The target is a thioesterase domain-containing protein from Rhodobacterales.

Target sequence: MHTIDTNLLAPIPIDQLRTLSGVELFKRVIAGDLPAPQVCGVANEWMLEIEEGRALWEASPPANFVNPMGGVHGGWAMTVLDTALGCAVHSMLPAGIGYTTMEVKTNLTRAPKVGERYLCEGKILTAGRRTATAEAKLIDAQNRVVAFGTTTCLILEF

Starting nanobody, numbered sequentially along the chain: QVQLQESGGGLEQPGGSLRLSCATSGVKASFSLMGWYRQAPGKQRELVATFRRGGKSEYADFVEGRFTISRDNAKNTVYLQMNGLRPEDTAVYYCHAVRFSVFEASEYDYWGQGTQVTVSS

Structure prediction before any mutation:
């Protein structure tokens, strides 16, 4: 399990976004050569693997995502899915090309628990000139599906 | 297909140094776990060193601070710097990597062919 290091959380410098492909950028984030975005600390989500068309994340719901009933807010799983979906899209893109999320559809199928470890994988479905789509799945330690979703992203220049 | 290829082994004197390298091919990816194992004749393969994202490196007790695992992401290469070599370090050293597929609910282990390290007695 990853130990959170909040001292490494920062936006990725724009010059790195312009000079590195999505995969190259994310390899450096995984290695600790570039900072992880601040949302990683908020959702306690951390990238484990990256390749063209695929991003693997680990995540564990922090206590700050508890809803009024004492369970984990559905937005936590939605955030983790959105991250994996977007990274799968970004992993297809050359230097200087990025994306913005237009739509995320999610299904929440099993309640996650604070402090438990989950894995989320985003996987490209289609990649066109102007749009891309991806799917993602979030599982618990027993390989049971906790949530899944899809995204449509707009491709854009930095 | 993912392939791991070790290099840098050889014959060395006690107290000497070697730097092992592991090149990866067939996947443009970071693996979730990478490390080095070793196997001496007649013994079970044993962990030497591993690392995970976030900078934590783990070493077997017998390393006693003599070896350092590192990574060059630009070259997609993992290293094991071995200092203070001892005759008991004689073994075949294997690179190891793990890739996990959520969609297939499967963990994939990848092993290199091994590189011989021999430390004269």
């Amino acid at each position: 399990m990853h130990t959170i290091d909040t001292n490494l959380l920062a936006p990725i410098p724009i010059d790195q976004l312009r000079t590195l492909s999505g995969v190259e950028l994310f390899k450096r984030v995984i290695a600790g050569d570039l900072p992880a975005p601040q949302v990683c600390g908020v959702a306690n989500e951390w990238m484990l693997e990256i390749e063209e068309g695929r991003a693997l994340w680990e995540a564990s719901p922090p206590a700050n995502f508890v809803n009024p009933m004492g369970g984990v807010h559905g937005g936590w799983a939605m955030t983790v899915l959105d991250t994996a979906l977007g990274c799968a899209v970004h992993s297809m893109l050359p230097a200087g090309i990025g994306y913005t999320t237009m739509e995320v559809k999610t299904n929440l199928t099993r309640a996650p628990k604070v402090g438990e470890r989950y894995l989320c994988e985003g996987k490209i479905l289609t990649a066109g000139r102007r749009t891309a789509t991806a799917e993602a799945k979030l599982i618990d330690a027993q390989n049971r599906v906790v949530a899944f979703g899809t995204t449509t992203c707009l491709i854009l220049e930095f | 297909q993912v392939q791991l290829q070790e290099s840098g082994g050889g014959l060395e004197q006690p107290g000497g140094s070697l730097r092992l390298s592991c090149a990866t091919s067939g996947v443009k990816a970071s693996f979730s776990l990478m490390g080095w194992y070793r196997q001496a004749p007649g013994k079970q393969r044993e962990l030497v060193a591993t690392f995970r994202r976030g900078g934590k490196s783990e070493y077997a007790d017998f390393v006693e601070g003599r070896f350092t695992i590192s990574r060059d992401n630009a070259k997609n290469t993992v290293y094991l710097q071995m200092n203070g070599l001892r005759p008991e370090d004689t073994a075949v050293y294997y690179c190891h990597a793990v890739r996990f597929s959520v969609f297939e609910a499967s963990e994939y282990d990848y092993w290199g062919q091994g590189t011989q390290v021999t430390v004269s007695s």

All structures and binding effects described here are computed, not measured.

What happens when the nanobody takes Val98 to Leu and Val102 to Thr, both in CDR3? Val98 grazes target Glu49, while Val102 rests against target Leu119, Glu121, Lys137 and Ile139 and makes a backbone hydrogen bond to Glu121.

Prediction: Affinity decreases, so the starting nanobody remains the working design. The variant has no reliable modelled pose. A hydroxyl may fit poorly beside the target's leucine and isoleucine, but neither mutation is tested alone.

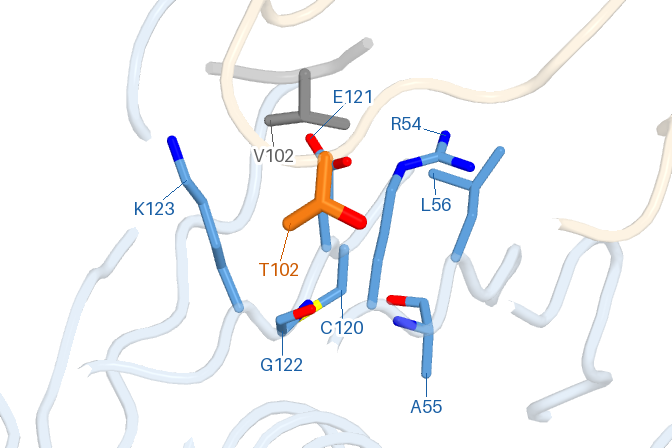
Val102 to Thr, overlaid on the earlier pose near target Leu56 and Glu121, with the old side chain gray, the new one orange and target residues blue. The close-ups each come from a single predicted structure, whose polar contacts are dashed; some don't hold up in repeat predictions, and the text doesn't count them.

How does Val102 to Thr fare alongside Phe100 to Gly? In CDR3, Phe100 lies against target Leu56, Leu119 and Ile139, and its backbone hydrogen-bonds to target Glu49 and Arg54.

Prediction: The pair is expected to hurt, and the nanobody's placement becomes uncertain. Glycine removes a hydrophobic side chain and may loosen the loop, though Thr102 could also contribute.

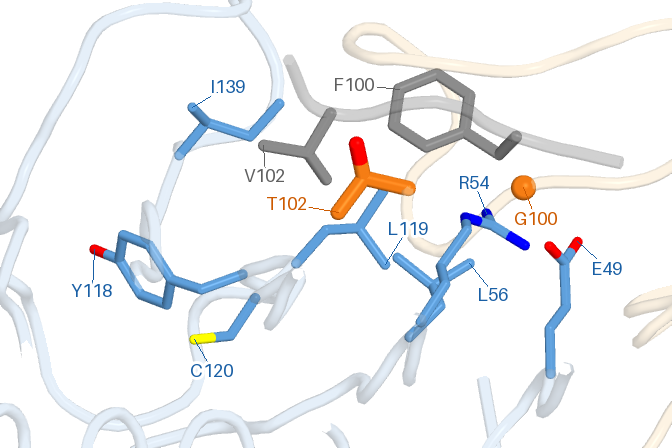
Phe100 to Gly and Val102 to Thr, overlaid on the earlier pose near target Leu56, Leu119 and Ile139.

What follows from Lys56 to Pro in CDR2 with Ala105 to Ile in CDR3? Lys56 has no lasting contact with the target, and Ala105 touches target Asn143.

Prediction: This design is expected to be a weaker binder. Without a dependable pose, the cause is unclear: proline may strain CDR2, or isoleucine may crowd its neighbours.

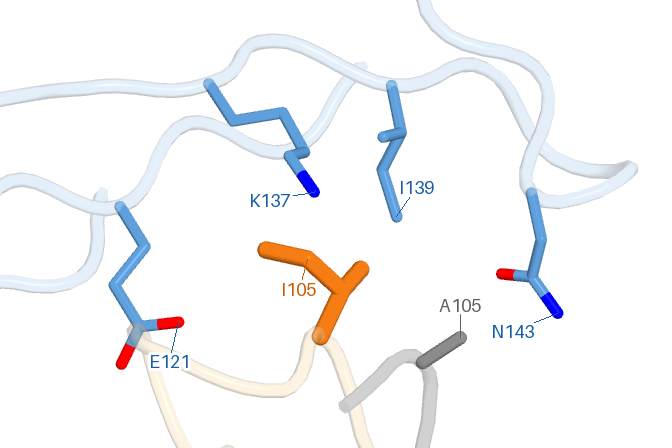
Ala105 to Ile, overlaid on the earlier pose near target Ile139 and Asn143.

What does Arg99 to Tyr do? This CDR3 arginine forms a salt bridge with target Glu51, but also lies against the like-charged target Arg54.

Prediction: The predicted effect is negative, and no clear binding arrangement emerges. Losing the salt bridge probably costs more than relieving the repulsion gains.

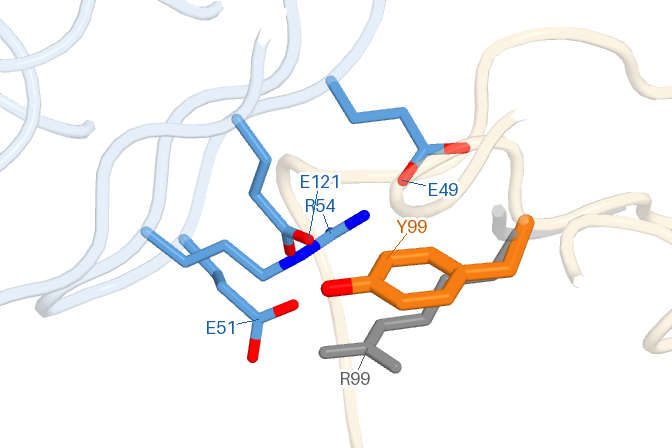
Arg99 to Tyr, overlaid on the earlier pose near target Glu51 and Arg54.

How do Val98 to Ala and Phe103 to Lys affect the design? Val98 only brushes target Glu49. Phe103, also in CDR3, covers target Glu121, Lys123, Glu135, Ala136 and Lys137, with a backbone hydrogen bond to Glu121.

Prediction: Computed affinity decreases, and the new contacts cannot be assigned. Lysine could pair with the target's glutamates, but it may be repelled by the lysines and lacks the ring's broad surface. Ala98 may share the blame.

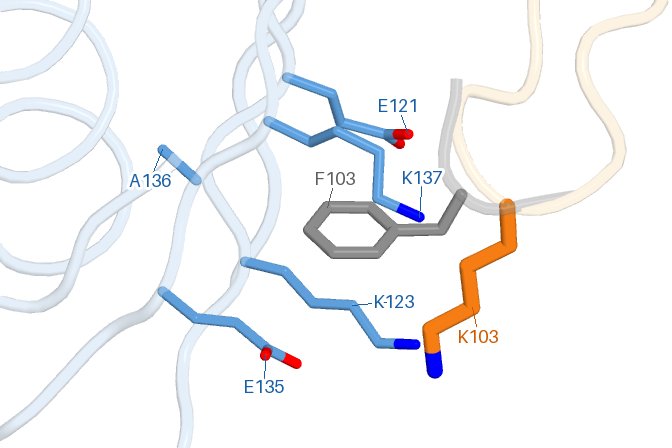
Phe103 to Lys, overlaid on the earlier pose near target Glu121, Lys123, Glu135 and Lys137.

What about Ser30 to Val with Phe100 to Leu? Ser30 in CDR1 bonds backbone to backbone with target Ile50, and the Phe100 ring meets target Leu56, Leu119 and Ile139.

Prediction: Together they are expected to hurt, leaving no trustworthy pose. Both new residues can still form backbone hydrogen bonds, so altered side-chain shape at either site is a possible cause.

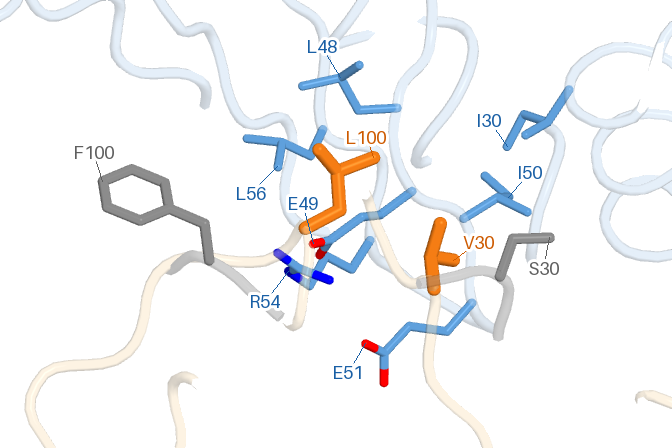
Phe100 to Leu and Ser30 to Val, overlaid on the earlier pose near target Ile50 and Leu56.

What is the effect of Arg99 to Ser, which puts a small polar group where the nanobody's arginine meets target Glu51 and Arg54?

Prediction: A weaker binder is expected, with its position on the target unresolved. Serine and tyrosine differ greatly in size, so their shared outcome suggests that the positive charge matters.

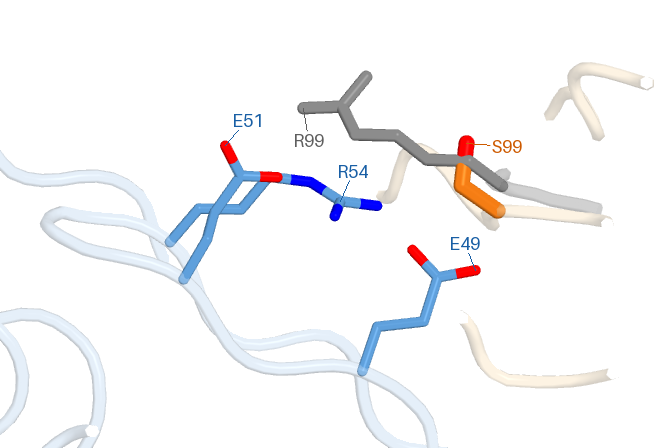
Arg99 to Ser, overlaid on the earlier pose near target Glu49, Glu51 and Arg54.

How does the design respond to Phe31 to Gln with Val102 to Pro? Phe31 in CDR1 lightly touches target Leu48 and Glu49, while Val102 sits by target Leu119 and Ile139 and bonds through its backbone to target Glu121.

Prediction: The computed effect is negative, and the complex cannot be modelled with confidence. Proline lacks a backbone NH and restricts loop shape, which could disturb that bond. Losing the Phe31 ring may also matter.

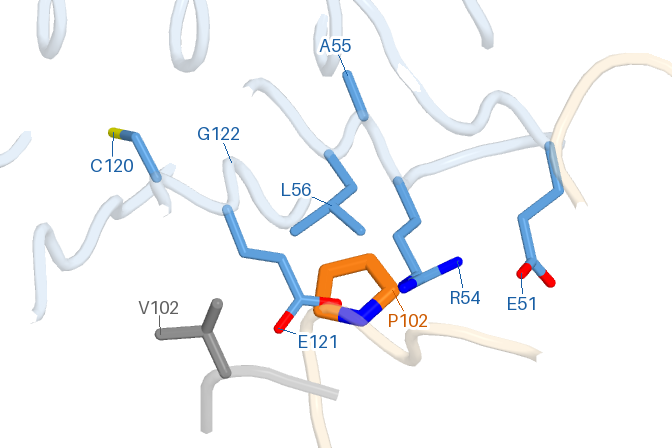
Val102 to Pro, overlaid on the earlier pose near target Leu56 and Glu121.

What happens with Ser32 to Asp? This CDR1 serine nestles against target Leu48 and Glu49, hydrogen-bonding to the latter through both backbone and side chain.

Prediction: Modelled affinity decreases. No firm pose shows why, but a carboxylate beside target Glu49 would plausibly replace a hydrogen bond with repulsion.

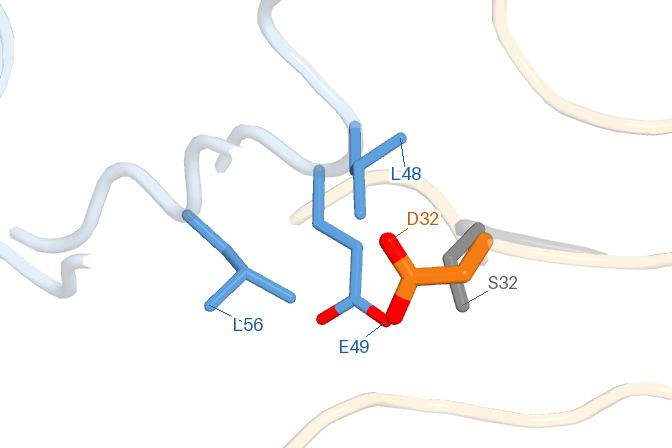
Ser32 to Asp, overlaid on the earlier pose near target Leu48 and Glu49.

What does Ala29 to Ser change, given that this CDR1 alanine rests on target Glu51?

Prediction: It is expected to hurt, and the binding geometry is left in doubt. The added hydroxyl may give up water without finding a good partner.

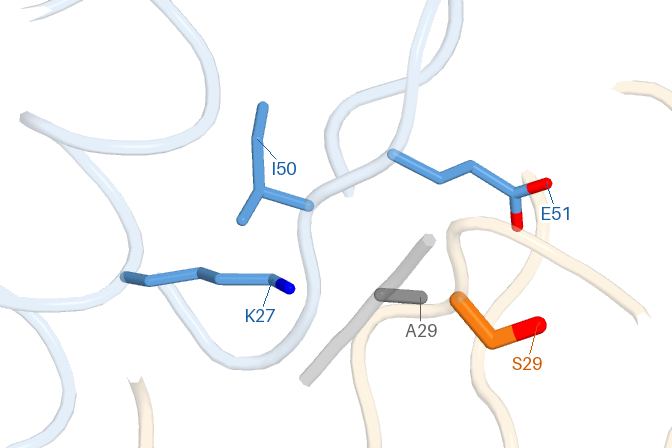
Ala29 to Ser, overlaid on the earlier pose near target Ile50 and Glu51.

How do Ser32 to Asp and Phe103 to Glu act together? Ser32 hydrogen-bonds to target Glu49, and Phe103 spans a target patch that includes Glu121, Lys123, Glu135 and Lys137.

Prediction: The result is expected to be a weaker binder, again without a reliable pose. Each new acid would face target glutamate. Asp32 is already unfavorable alone, so the part played by Glu103 is unknown.

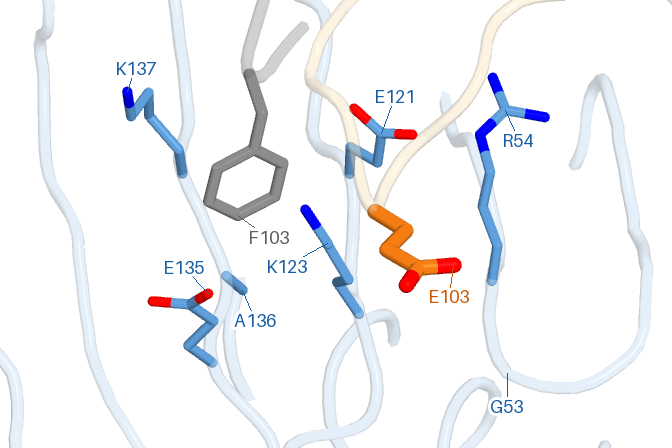
Phe103 to Glu, overlaid on the earlier pose near target Glu121, Lys123, Glu135 and Lys137.

What follows from Lys28 to Asn? This CDR1 lysine only skims target Lys27, Ile50, Glu51 and Glu52.

Prediction: Computed affinity increases, and this becomes the working design. Asn28 hydrogen-bonds to target Lys27, and nanobody Asn73 gains packing and a hydrogen bond with target Asp33, although Ala29 leaves target Glu51. A short neutral amide probably suits the target's lysine better than another positive charge does.

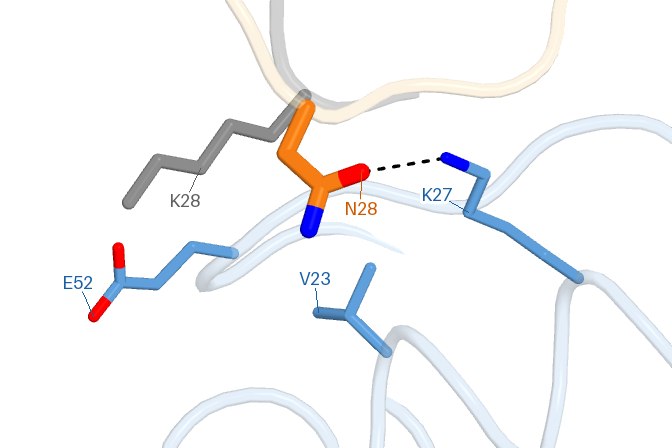
Lys28 to Asn, with target Val23, Lys27 and Glu52.

How does Phe100 to Ile fare? The ring contacts target Leu56, Leu119 and Ile139, while the backbone bonds to target Glu49 and Arg54.

Prediction: The mutation is expected to help and joins the working design. Ile100 keeps the backbone bonds but packs only against target Leu56. Nanobody Ala29 regains target Glu51, while nanobody Arg53 loses its contacts with target Val29 and Ile30. The contacts alone do not explain the gain; isoleucine's β-branching may favor an extended backbone against the target's strands.

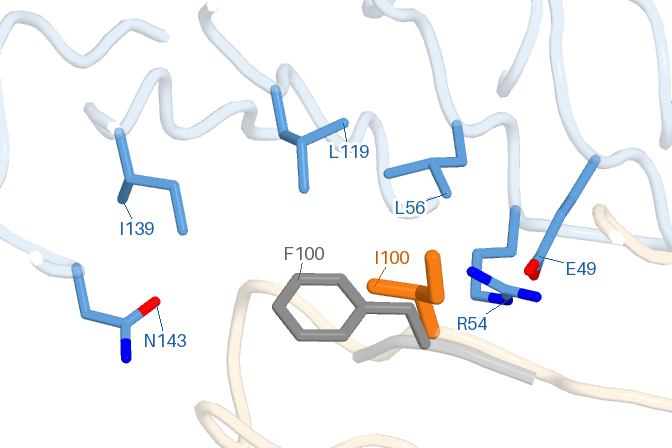
Phe100 to Ile, with target Glu49, Arg54, Leu56 and Leu119.

What happens with Ala29 to Trp, where the nanobody's alanine again touches target Glu51?

Prediction: The predicted effect is negative. Trp29 still meets Glu51, but nanobody Ser30 loses its backbone bond to target Ile50, and Asn28 loses a hydrogen bond it has to target Glu24 in the working design. Despite some new packing elsewhere, the bulky ring seems to push CDR1 out of alignment.

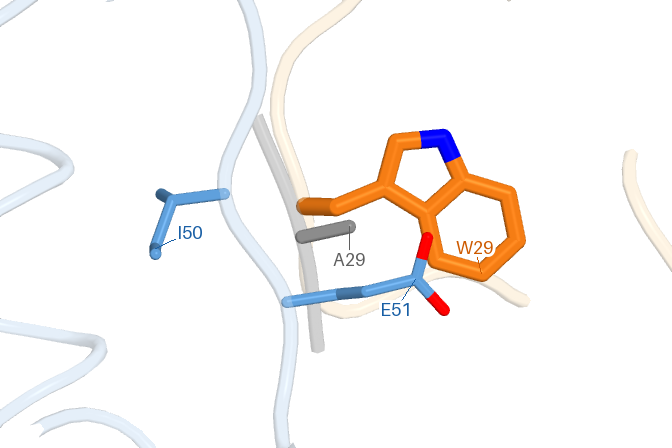
Ala29 to Trp, with target Ile50 and Glu51.

What about Ala29 to Leu with Ile100 to Leu? Ala29 contacts target Glu51, and Ile100 lies on target Leu56 with backbone bonds to target Glu49 and Arg54.

Prediction: Modelled affinity decreases sharply, and no convincing pose remains. Leucine may be too large at position 29, and it lacks isoleucine's β-branch at 100, but these effects cannot be separated.

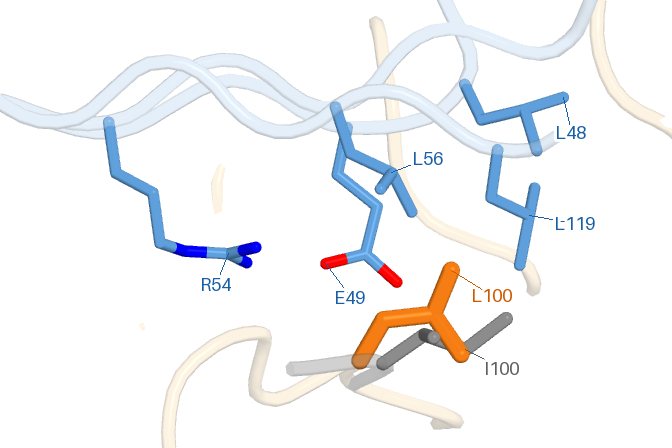
Ile100 to Leu, overlaid on the earlier pose near target Glu49, Arg54 and Leu56.

What does Asn28 to Val do? In the working design, this asparagine hydrogen-bonds to target Glu24 and Lys27, both in a helix.

Prediction: A much weaker binder is expected. Val28 makes no persistent target contact, and nanobody Ala29 slips off target Glu51. Valine's side chain cannot hydrogen-bond, so CDR1 probably loses its hold on the helix.

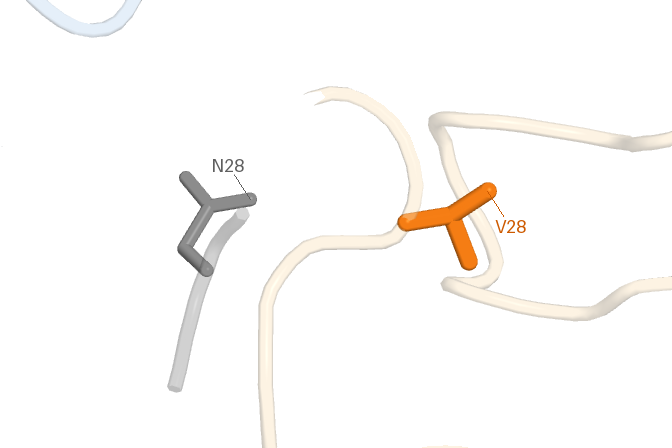
Asn28 to Val, with the earlier nanobody overlaid on the new pose and no target residue close enough to draw.

How do Gly55 to Arg and Lys56 to Leu, both in CDR2, affect the design? Gly55 shares a backbone hydrogen bond with target Ala31, and Lys56 hardly reaches target Asp5.

Prediction: The predicted effect is positive, and both enter the working design. Arg55 hydrogen-bonds to the backbone of target Ile30 and lies along Ile30 and Ala31, while Leu56 has no steady partner. Arginine offers both a packing surface and hydrogen-bond donors to this helical region, a plausible benefit, though neither mutation is isolated.

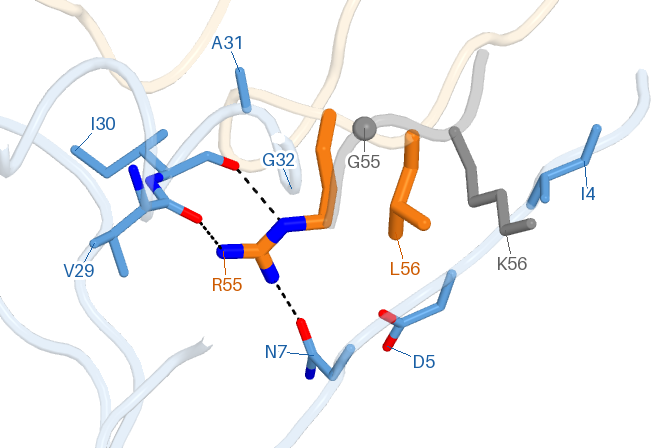
Gly55 to Arg and Lys56 to Leu, with target Asp5, Ile30 and Ala31.

What is the effect of Phe31 to His? This CDR1 ring makes only glancing contact with target Leu48, Glu49, Glu51 and Arg54.

Prediction: It is expected to hurt greatly. His31 touches and hydrogen-bonds to target Glu49, and its neighbours gain contacts with target Lys27 and Leu48. However, nanobody Asn28 loses its bonds to target Glu24 and Lys27, and nanobody Val27 leaves target Glu51. Phenylalanine may therefore serve mainly to hold CDR1 in shape.

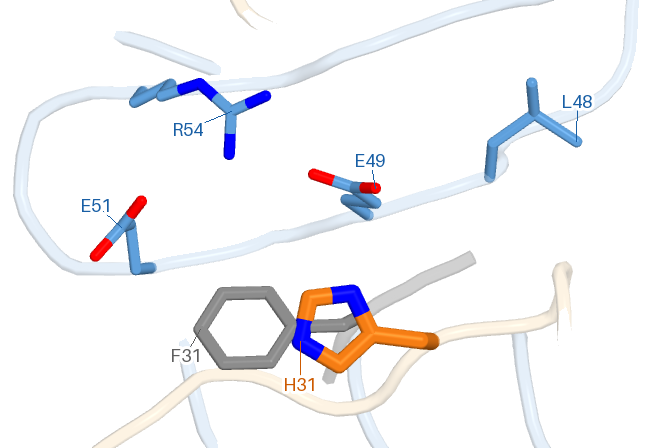
Phe31 to His, with target Leu48, Glu49, Glu51 and Arg54.

The best design overall carries Lys28 to Asn, Gly55 to Arg, Lys56 to Leu and Phe100 to Ile. It is expected to be a far stronger binder than the starting nanobody, and its interface is modelled with confidence.

Final sequence: QVQLQESGGGLEQPGGSLRLSCATSGVNASFSLMGWYRQAPGKQRELVATFRRGRLSEYADFVEGRFTISRDNAKNTVYLQMNGLRPEDTAVYYCHAVRISVFEASEYDYWGQGTQVTVSS

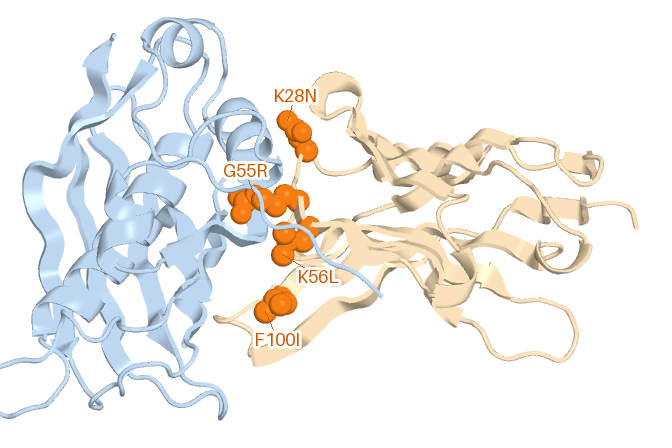
The whole final complex, with the target pale blue, the nanobody pale orange and side chains that differ from the start as orange spheres.

The predictions favor a nanobody whose CDR3 meets the target's strands through backbone hydrogen bonds and well-fitted side chains. That means a positive Arg99 for target Glu51, a β-branched Ile100 on target Leu56, a nonpolar Val102 by target Leu119 and Ile139, and an aromatic Phe103 across the charged patch around target Glu121. The evidence for positions 102 and 103 comes only from paired mutations.

In CDR1, they favor a neutral, hydrogen-bonding Asn28 for target Glu24 and Lys27, a small nonpolar Ala29, an intact backbone bond from Ser30 to target Ile50, Phe31 as a likely support, and a small polar Ser32 beside target Glu49. In CDR2, Arg55 against target Ile30 and Ala31 is favored in combination with Leu56.

The predictions argue against an acid at nanobody position 32, loss of the charge at 99, bulk or a hydroxyl at 29, and valine at 28. They also disfavor histidine at 31, where new contacts come at the expense of those made by Asn28.